Our starting design is a 91-residue minibinder against FliK, the bacterial flagellar hook-length control protein.

Target sequence: MALRLSTGLRNMLLGTSSFKTIMQNGVIRIFPGVQPASADDGEGASPLLEITVSSGAFTPGTPTNGLNFAAPSAGACAKASGEVWSGAATTSGTAGWFRFYANDRTAGADTSHARFDGSVSTSGAQLNMSSTAITAGATTTIDSFVVTMPAS

Starting binder: GKKGKGKDGEMDAEMDAHQHIPENEEELKRVLERQFEATMRLFEELERELIKEDPSEETIREFRRQMRESIRAQRRQMREIIRNFREARNQ

Here is the predicted structure of the unmutated complex.
């Protein structure tokens, strides 16, 4: 499955800025249940955990603990090498999907802000984990994260 | 392969993750401390929003309601985190 990009993200990519800059100091949320039909849809459920730099608290509007990508190469950009992307779960549940937000972390239904989402599973998803059973108090660490714009 | 995660010509992502459950009291304390810090940052954000809006009685009431719900949620989350730690050790 491909990433689903919000209308806001698609418009910004076409008209105003680069992916790396648009998504700078961003944040990931991991959710239970079924991925919404569109990245423009609201979350629908409470997140199980929020991924930030070194599991730190995230505040929209500031760069503190926000996630950044490294410089792109060969049509791809990866998690910045000096950052640890992690977060502790506040609630137990089964992870089903994730959303990556720009720094504003706009959670509701929206067509103007940048975010993208994908699936979570044990294999064959965008985010693969050894187990999707999330335990409150456990820390999830993103070991690798690579976004690719294919040449064809 | 990569094609199973997306269609040709579309933007895609691939990521891997793992989980770590606290194995000792030191790790548990760090998890609880980070949750507490996150809650305090939420309260700071709510306070800043209240000041910006030149508050009415209704706005102040809503602020107090949100703070109470956040405290209740924090207590539930901490209890569950501690319970899961104890259960993992008891197996």
């Amino acid at each position: 499955m491909a990433l689903r990009l919000s209308t806001g993200l698609r418009n910004m990519l076409l008209g105003t800025s680069s992916f790396k800059t648009i998504m700078q100091n961003g944040v990931i949320r991991i959710f239970p249940g079924v991925q919404p039909a569109s990245a423009d849809d609201g979350e629908g459920a409470s997140p199980l955990l929020e991924i930030t730099v070194s599991s730190g608290a995230f505040t929209p509007g500031t760069p503190t603990n926000g996630l950044n990508f490294a410089a792109p190469s060969a049509g791809a950009c990866a998690k910045a090498s000096g950052e640890v992307w992690s977060g502790a779960a506040t609630t137990s549940g089964t992870a089903g999907w994730f959303r990556f937000y720009a720094n504003d972390r706009t959670a509701g239904a929206d067509t103007s802000h940048a975010r993208f989402d994908g699936s979570v599973s044990t294999s064959g998803a965008q985010l693969n984990m050894s187990s999707t059973a999330i335990t409150a108090g456990a820390t999830t660490t993103i070991d690798s994260f690579v976004v690719t714009m294919p040449a064809s | 392969g990569k094609k199973g995660k997306g269609k040709d010509g579309e933007m895609d992502a691939e990521m891997d993750a793992h989980q770590h459950i606290p194995e000792n009291e030191e790790e548990l304390k760090r998890v609880l401390e980070r949750q507490f810090e996150a809650t305090m940052r939420l309260f700071e954000e709510l306070e800043r929003e209240l000041i910006k809006e030149d508050p009415s009685e209704e706005t102040i009431r809503e602020f107090r309601r949100q703070m109470r719900e956040s405290i209740r949620a924090q207590r539930r989350q901490m209890r569950e985190i501690i319970r899961n730690f104890r259960e993992a050790r008891n197996q």

The binder lays an extended strand, D12 to H20, between the target's strand around T139 to T148 and its stretch around Q126 to N128, making backbone hydrogen bonds on both sides. Just before that strand, binder M11 rests on target L5, F19, V147 and M149, while two binder helices lean on nearby loops. Every structure and binding outcome here comes from computation, and none has been measured.

We begin with D12G and D16N, and this binder is predicted to grip the target worse. Both strand positions keep their backbone hydrogen bonds, but the pose shifts, and binder Q19 leaves target M129 and I134. Glycine may make the strand too flexible, though we cannot separate the two mutations. The starting design remains the parent sequence.

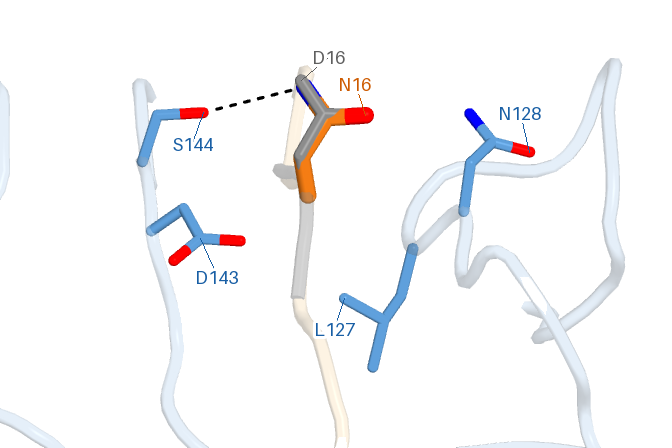
D16N near target L127, N128, D143 and S144, with the old side chain gray, the new one orange and the target's residues blue. The close-ups each come from a single predicted structure, whose polar contacts are dashed; only those that persist from model to model count as bonds in the text.

With L42S, the modelled complex seems more tightly bound. This leucine in the first helix has no steady contact, and serine only grazes target T64 and N65. Elsewhere, binder I21 settles onto target T135 and A138. Perhaps a small polar side chain lets the helix sit more comfortably against a polar loop. L42S joins the parent sequence.

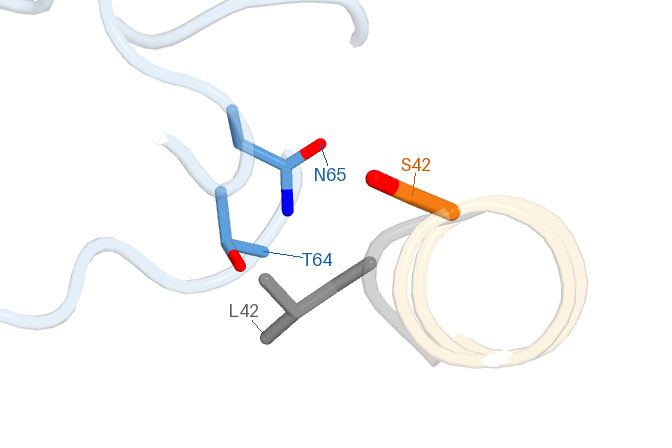
L42S beside target T64 and N65, with the old binder laid onto the new pose.

Compared with the parent sequence, the binder carrying M15Q shows a predicted loss of affinity. Methionine reaches from the strand to target F98, L127, I142 and F145. Glutamine keeps the backbone bonds and picks up Q126, but loses F98 and I142. A polar amide probably suits this greasy pocket poorly, and we keep methionine.

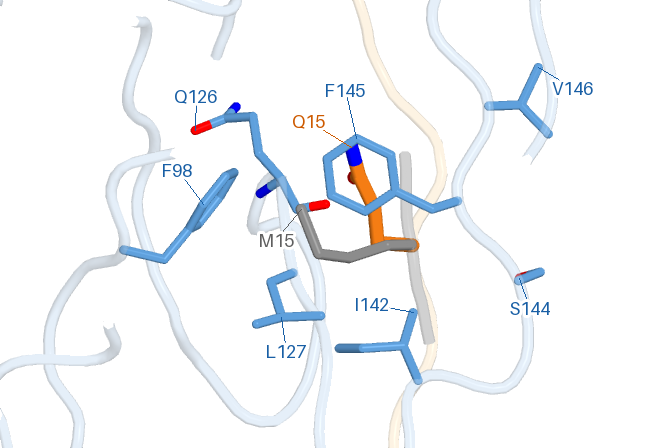
M15Q among target F98, Q126, L127, I142 and F145.

Our model suggests that M15L with L28S hinders recognition of the target. Leucine at 15 still reaches target F98, L127 and F145, but misses I142. In the first helix, L28 lies against target G137, which serine hardly reaches. Either loss could matter, and neither mutation is kept.

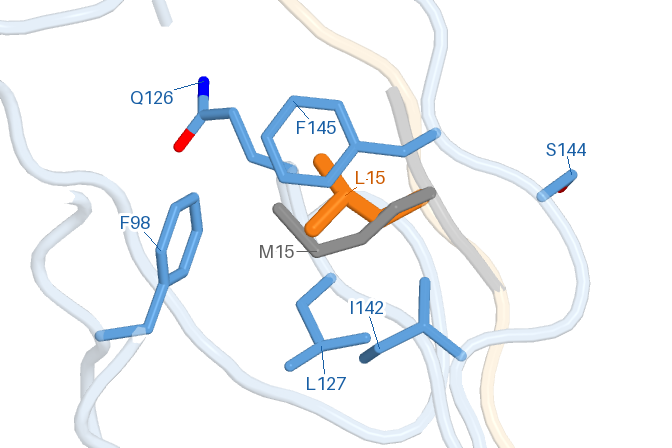
M15L with target F98, L127, I142 and F145.

With M11R and P22H, the binder is expected to grip far worse. No reliable pose emerges, so we have no new contacts to read. Arginine brings charge to methionine's hydrophobic patch, and histidine replaces a rigid loop proline lying on target G137. Either could be responsible, and the parent sequence stands.

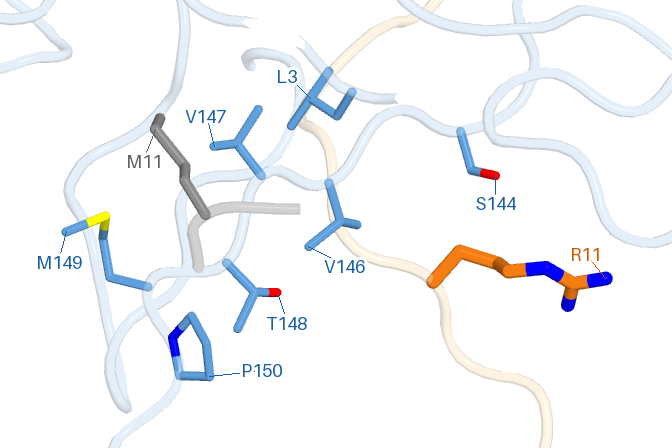
M11R near target L3, V147 and M149, with the mutant laid onto the earlier design's pose.

With I81A, the computed complex seems far more loosely bound. Isoleucine in the second helix sits on target A89 and T90, whereas alanine only brushes A89 and G137. Binder T39 also loses its hydrogen bond to the backbone of target A57. The larger side chain likely helps seat the helices, so it stays.

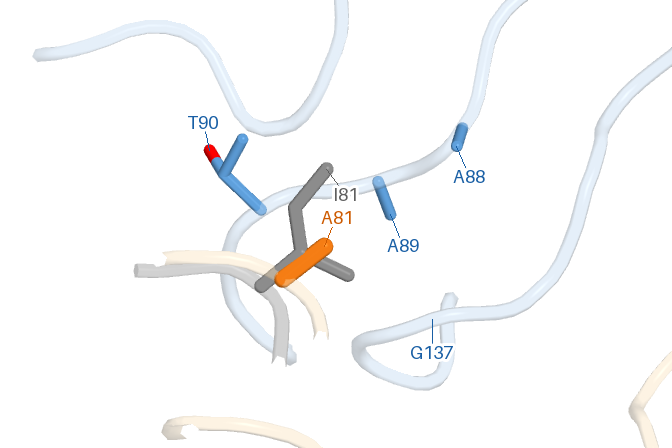
I81A facing target A88, A89, T90 and G137.

Against the parent sequence, the binder carrying M15V shows a predicted gain in affinity. Valine gives up target F98 but holds L127, I142 and F145, adds Q126 and preserves the backbone bonds. Like methionine, and unlike glutamine or leucine, it touches I142. That contact, together with the preference of beta-branched residues for strands, may explain the gain. The parent sequence now carries L42S and M15V.

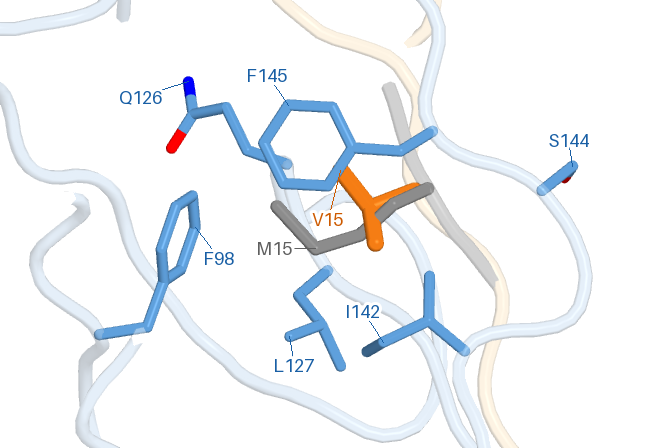
M15V among target F98, Q126, L127, I142 and F145.

The model suggests that N84D with A88D severely hinders recognition. In the binder's second helix, N84 hydrogen-bonds to the backbone of target T90, and aspartate loses that bond, possibly because it lacks the amide's donor group. Binder position 88, previously without steady contact, gains a hydrogen bond to target S92, while binder S42 loses one to target N65. Two neighboring negative charges may also be costly. We discard the pair.

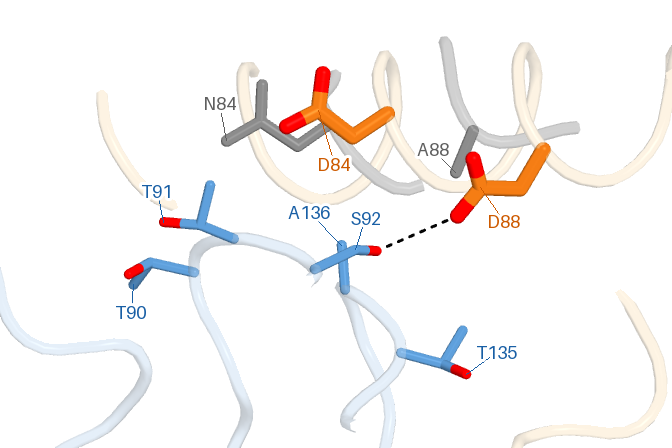
N84D and A88D near target T90, S92 and A136.

With M11I, the binder is predicted to grip about the same. Methionine touches target L5, F19, V147 and M149 and makes a backbone bond with L3, while isoleucine retains only M149. The contacts do not explain why this costs so little. The parent sequence keeps methionine.

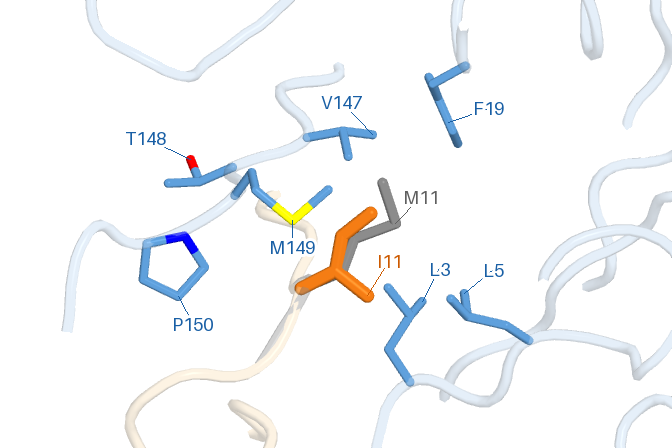
M11I beside target L3, L5, F19, V147 and M149.

With A13V and Q74E, the modelled complex seems more loosely bound. Valine on the strand extends alanine's contact with target L3 to F145 and V147. In the second helix, however, Q74 lies on target G56 and A57 and hydrogen-bonds to the A57 backbone, and glutamate makes only glancing contact. Binder M11 and D12 also lose hydrogen bonds to target L3 and Q126. Crowding at 13 or charge at 74 could be the cause, and both are dropped.

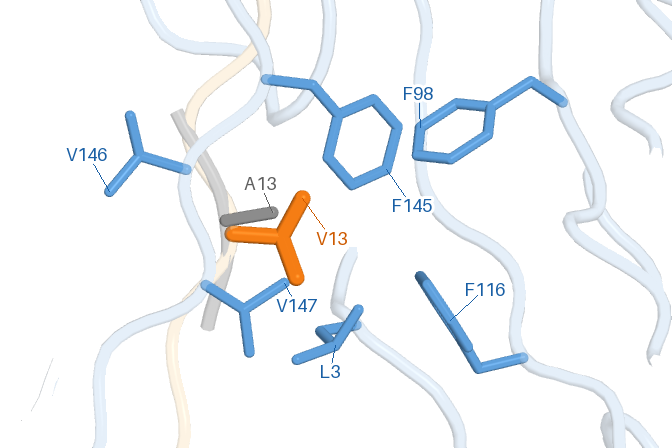
A13V with target L3, F145 and V147.

Relative to the parent sequence, the binder carrying L28F and F43L shows a large predicted loss of affinity. These first-helix positions still touch target G137 and T64, respectively, but binder G9 and S42 lose hydrogen bonds to target S152 and N65. The local contacts offer no clear explanation, though reshaped side chains might disturb how the helices pack. Neither is retained.

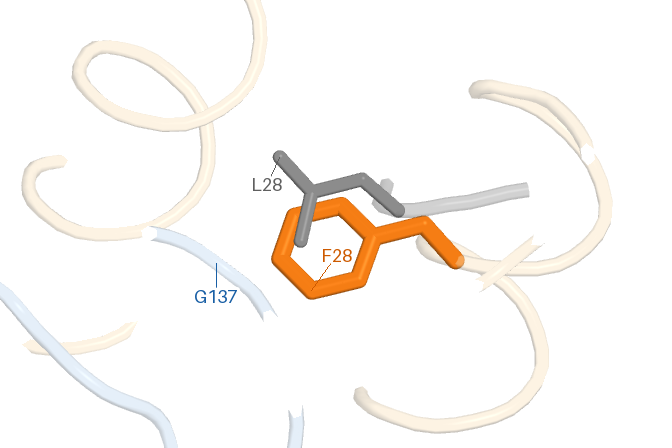
L28F against target G137.

Our model suggests that P22Q greatly hinders recognition. Proline, just past the strand, nestles against target G137 and A138. Glutamine merely skims these and T139, and binder Q35 loses its hydrogen bond to target T139. The ring probably supplies both a snug surface and a fixed turn, which would also fit the result for the pair containing P22H. Proline stays.

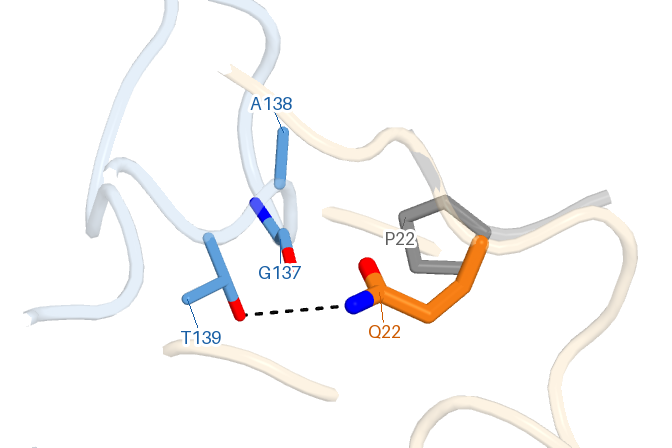
P22Q beside target G137, A138 and T139.

With G9A, the expected grip is about the same. In the binder's leading loop, glycine's backbone hydrogen bond with target S152 gives way to alanine packing on that residue. Binder S42 and L46 also lose contacts with target N65 and T64. The loop seems to tolerate a methyl group, but the parent sequence is unchanged.

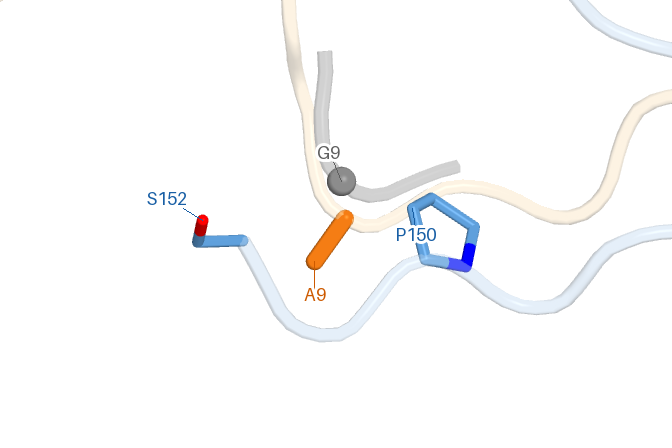
G9A near target P150 and S152.

With H18T, the computed complex seems just as tightly bound. Threonine loses histidine's packing on target T141 and D143, yet keeps the backbone bond with T141 and still hydrogen-bonds to D143. Those polar links may matter more than the ring at this strand position. With no gain, we keep histidine.

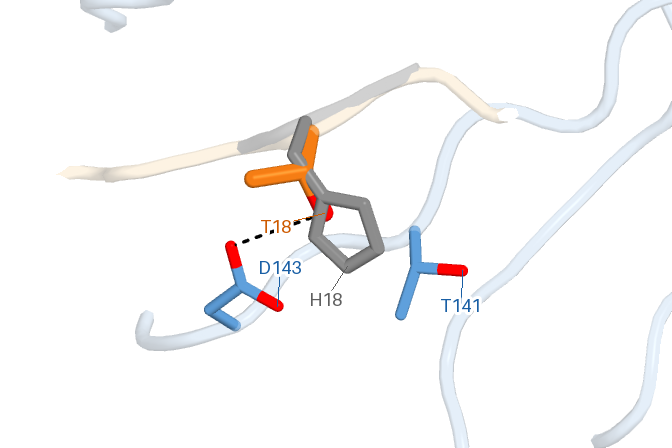
H18T with target T141 and D143.

In comparison with the parent sequence, the binder carrying M11L and L28Y shows a steep predicted loss of affinity. It has no dependable pose, so we cannot tell what becomes of the contacts with the target's L5 and F19 patch or with G137. Since isoleucine is tolerated at 11 and the pair containing L28F also fares badly, an aromatic at 28 is a suspect, though never tested alone. The pair is set aside.

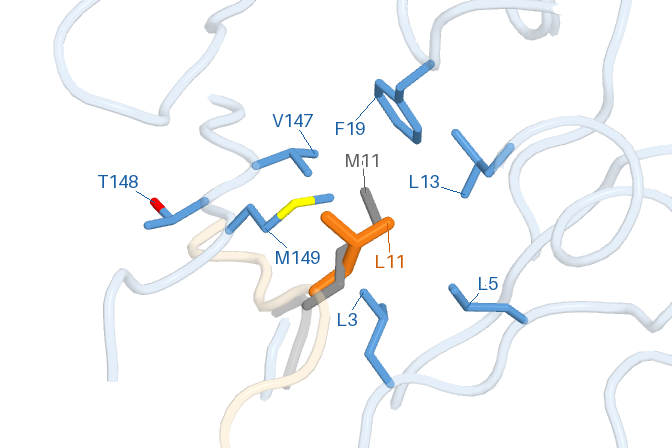
M11L with target L3, L5, F19, V147 and M149.

The model suggests that D16H with F43I enhances recognition. Histidine keeps the strand's backbone bonds with target D143 and S144, while giving up aspartate's additional bond to S144. Isoleucine at 43 loses phenylalanine's contact with target T64, and binder M11 gains packing on target L3. Removing a negative charge near target D143 might help, but the pair containing D16N removes it too and fares worse, so the credit remains uncertain. Both mutations are carried forward.

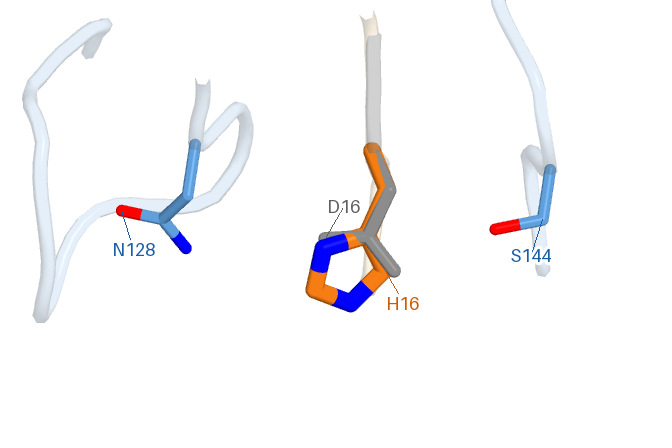
D16H near target N128 and S144.

That gives us the best design overall, carrying M15V, D16H, L42S and F43I. It is predicted to bind far better than the start, with a confidently modelled interface.

Final binder: GKKGKGKDGEMDAEVHAHQHIPENEEELKRVLERQFEATMRSIEELERELIKEDPSEETIREFRRQMRESIRAQRRQMREIIRNFREARNQ

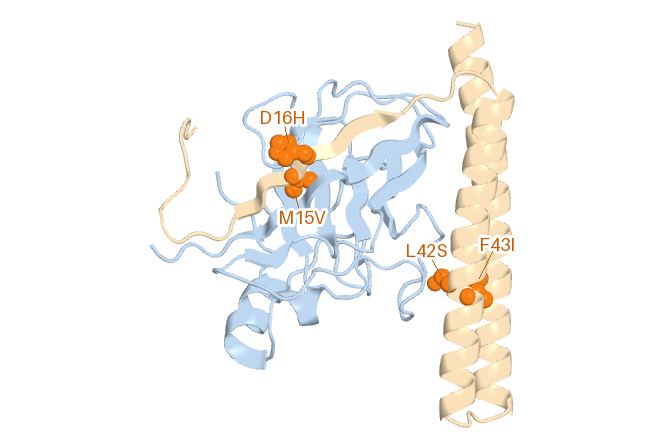
The whole final complex, with the target pale blue, the binder pale orange and side chains that differ from the start as orange spheres.

So what does this target want? The predictions favor a binder strand from 12 to 20, backbone-bonded to the target on both sides. Along it, they favor valine at 15 against target L127, I142 and F145, and a hydrogen-bonding residue, histidine or threonine, at 18 facing target D143. Flanking the strand, they favor methionine or isoleucine at 11 and proline at 22. On the helices, they favor small, polar serine at 42, the bulk of isoleucine at 81, and the combination of isoleucine at 43 with the strand's histidine at 16.

They argue against glutamine at 15 or 22 and against trimming 81 to alanine. More tentatively, because the evidence comes from paired mutations, they favor keeping leucine at 28 and neutral amides at 74 and 84, and avoiding arginine at 11, glycine at 12, aromatics at 28 and new acidic residues on the second helix's binding face.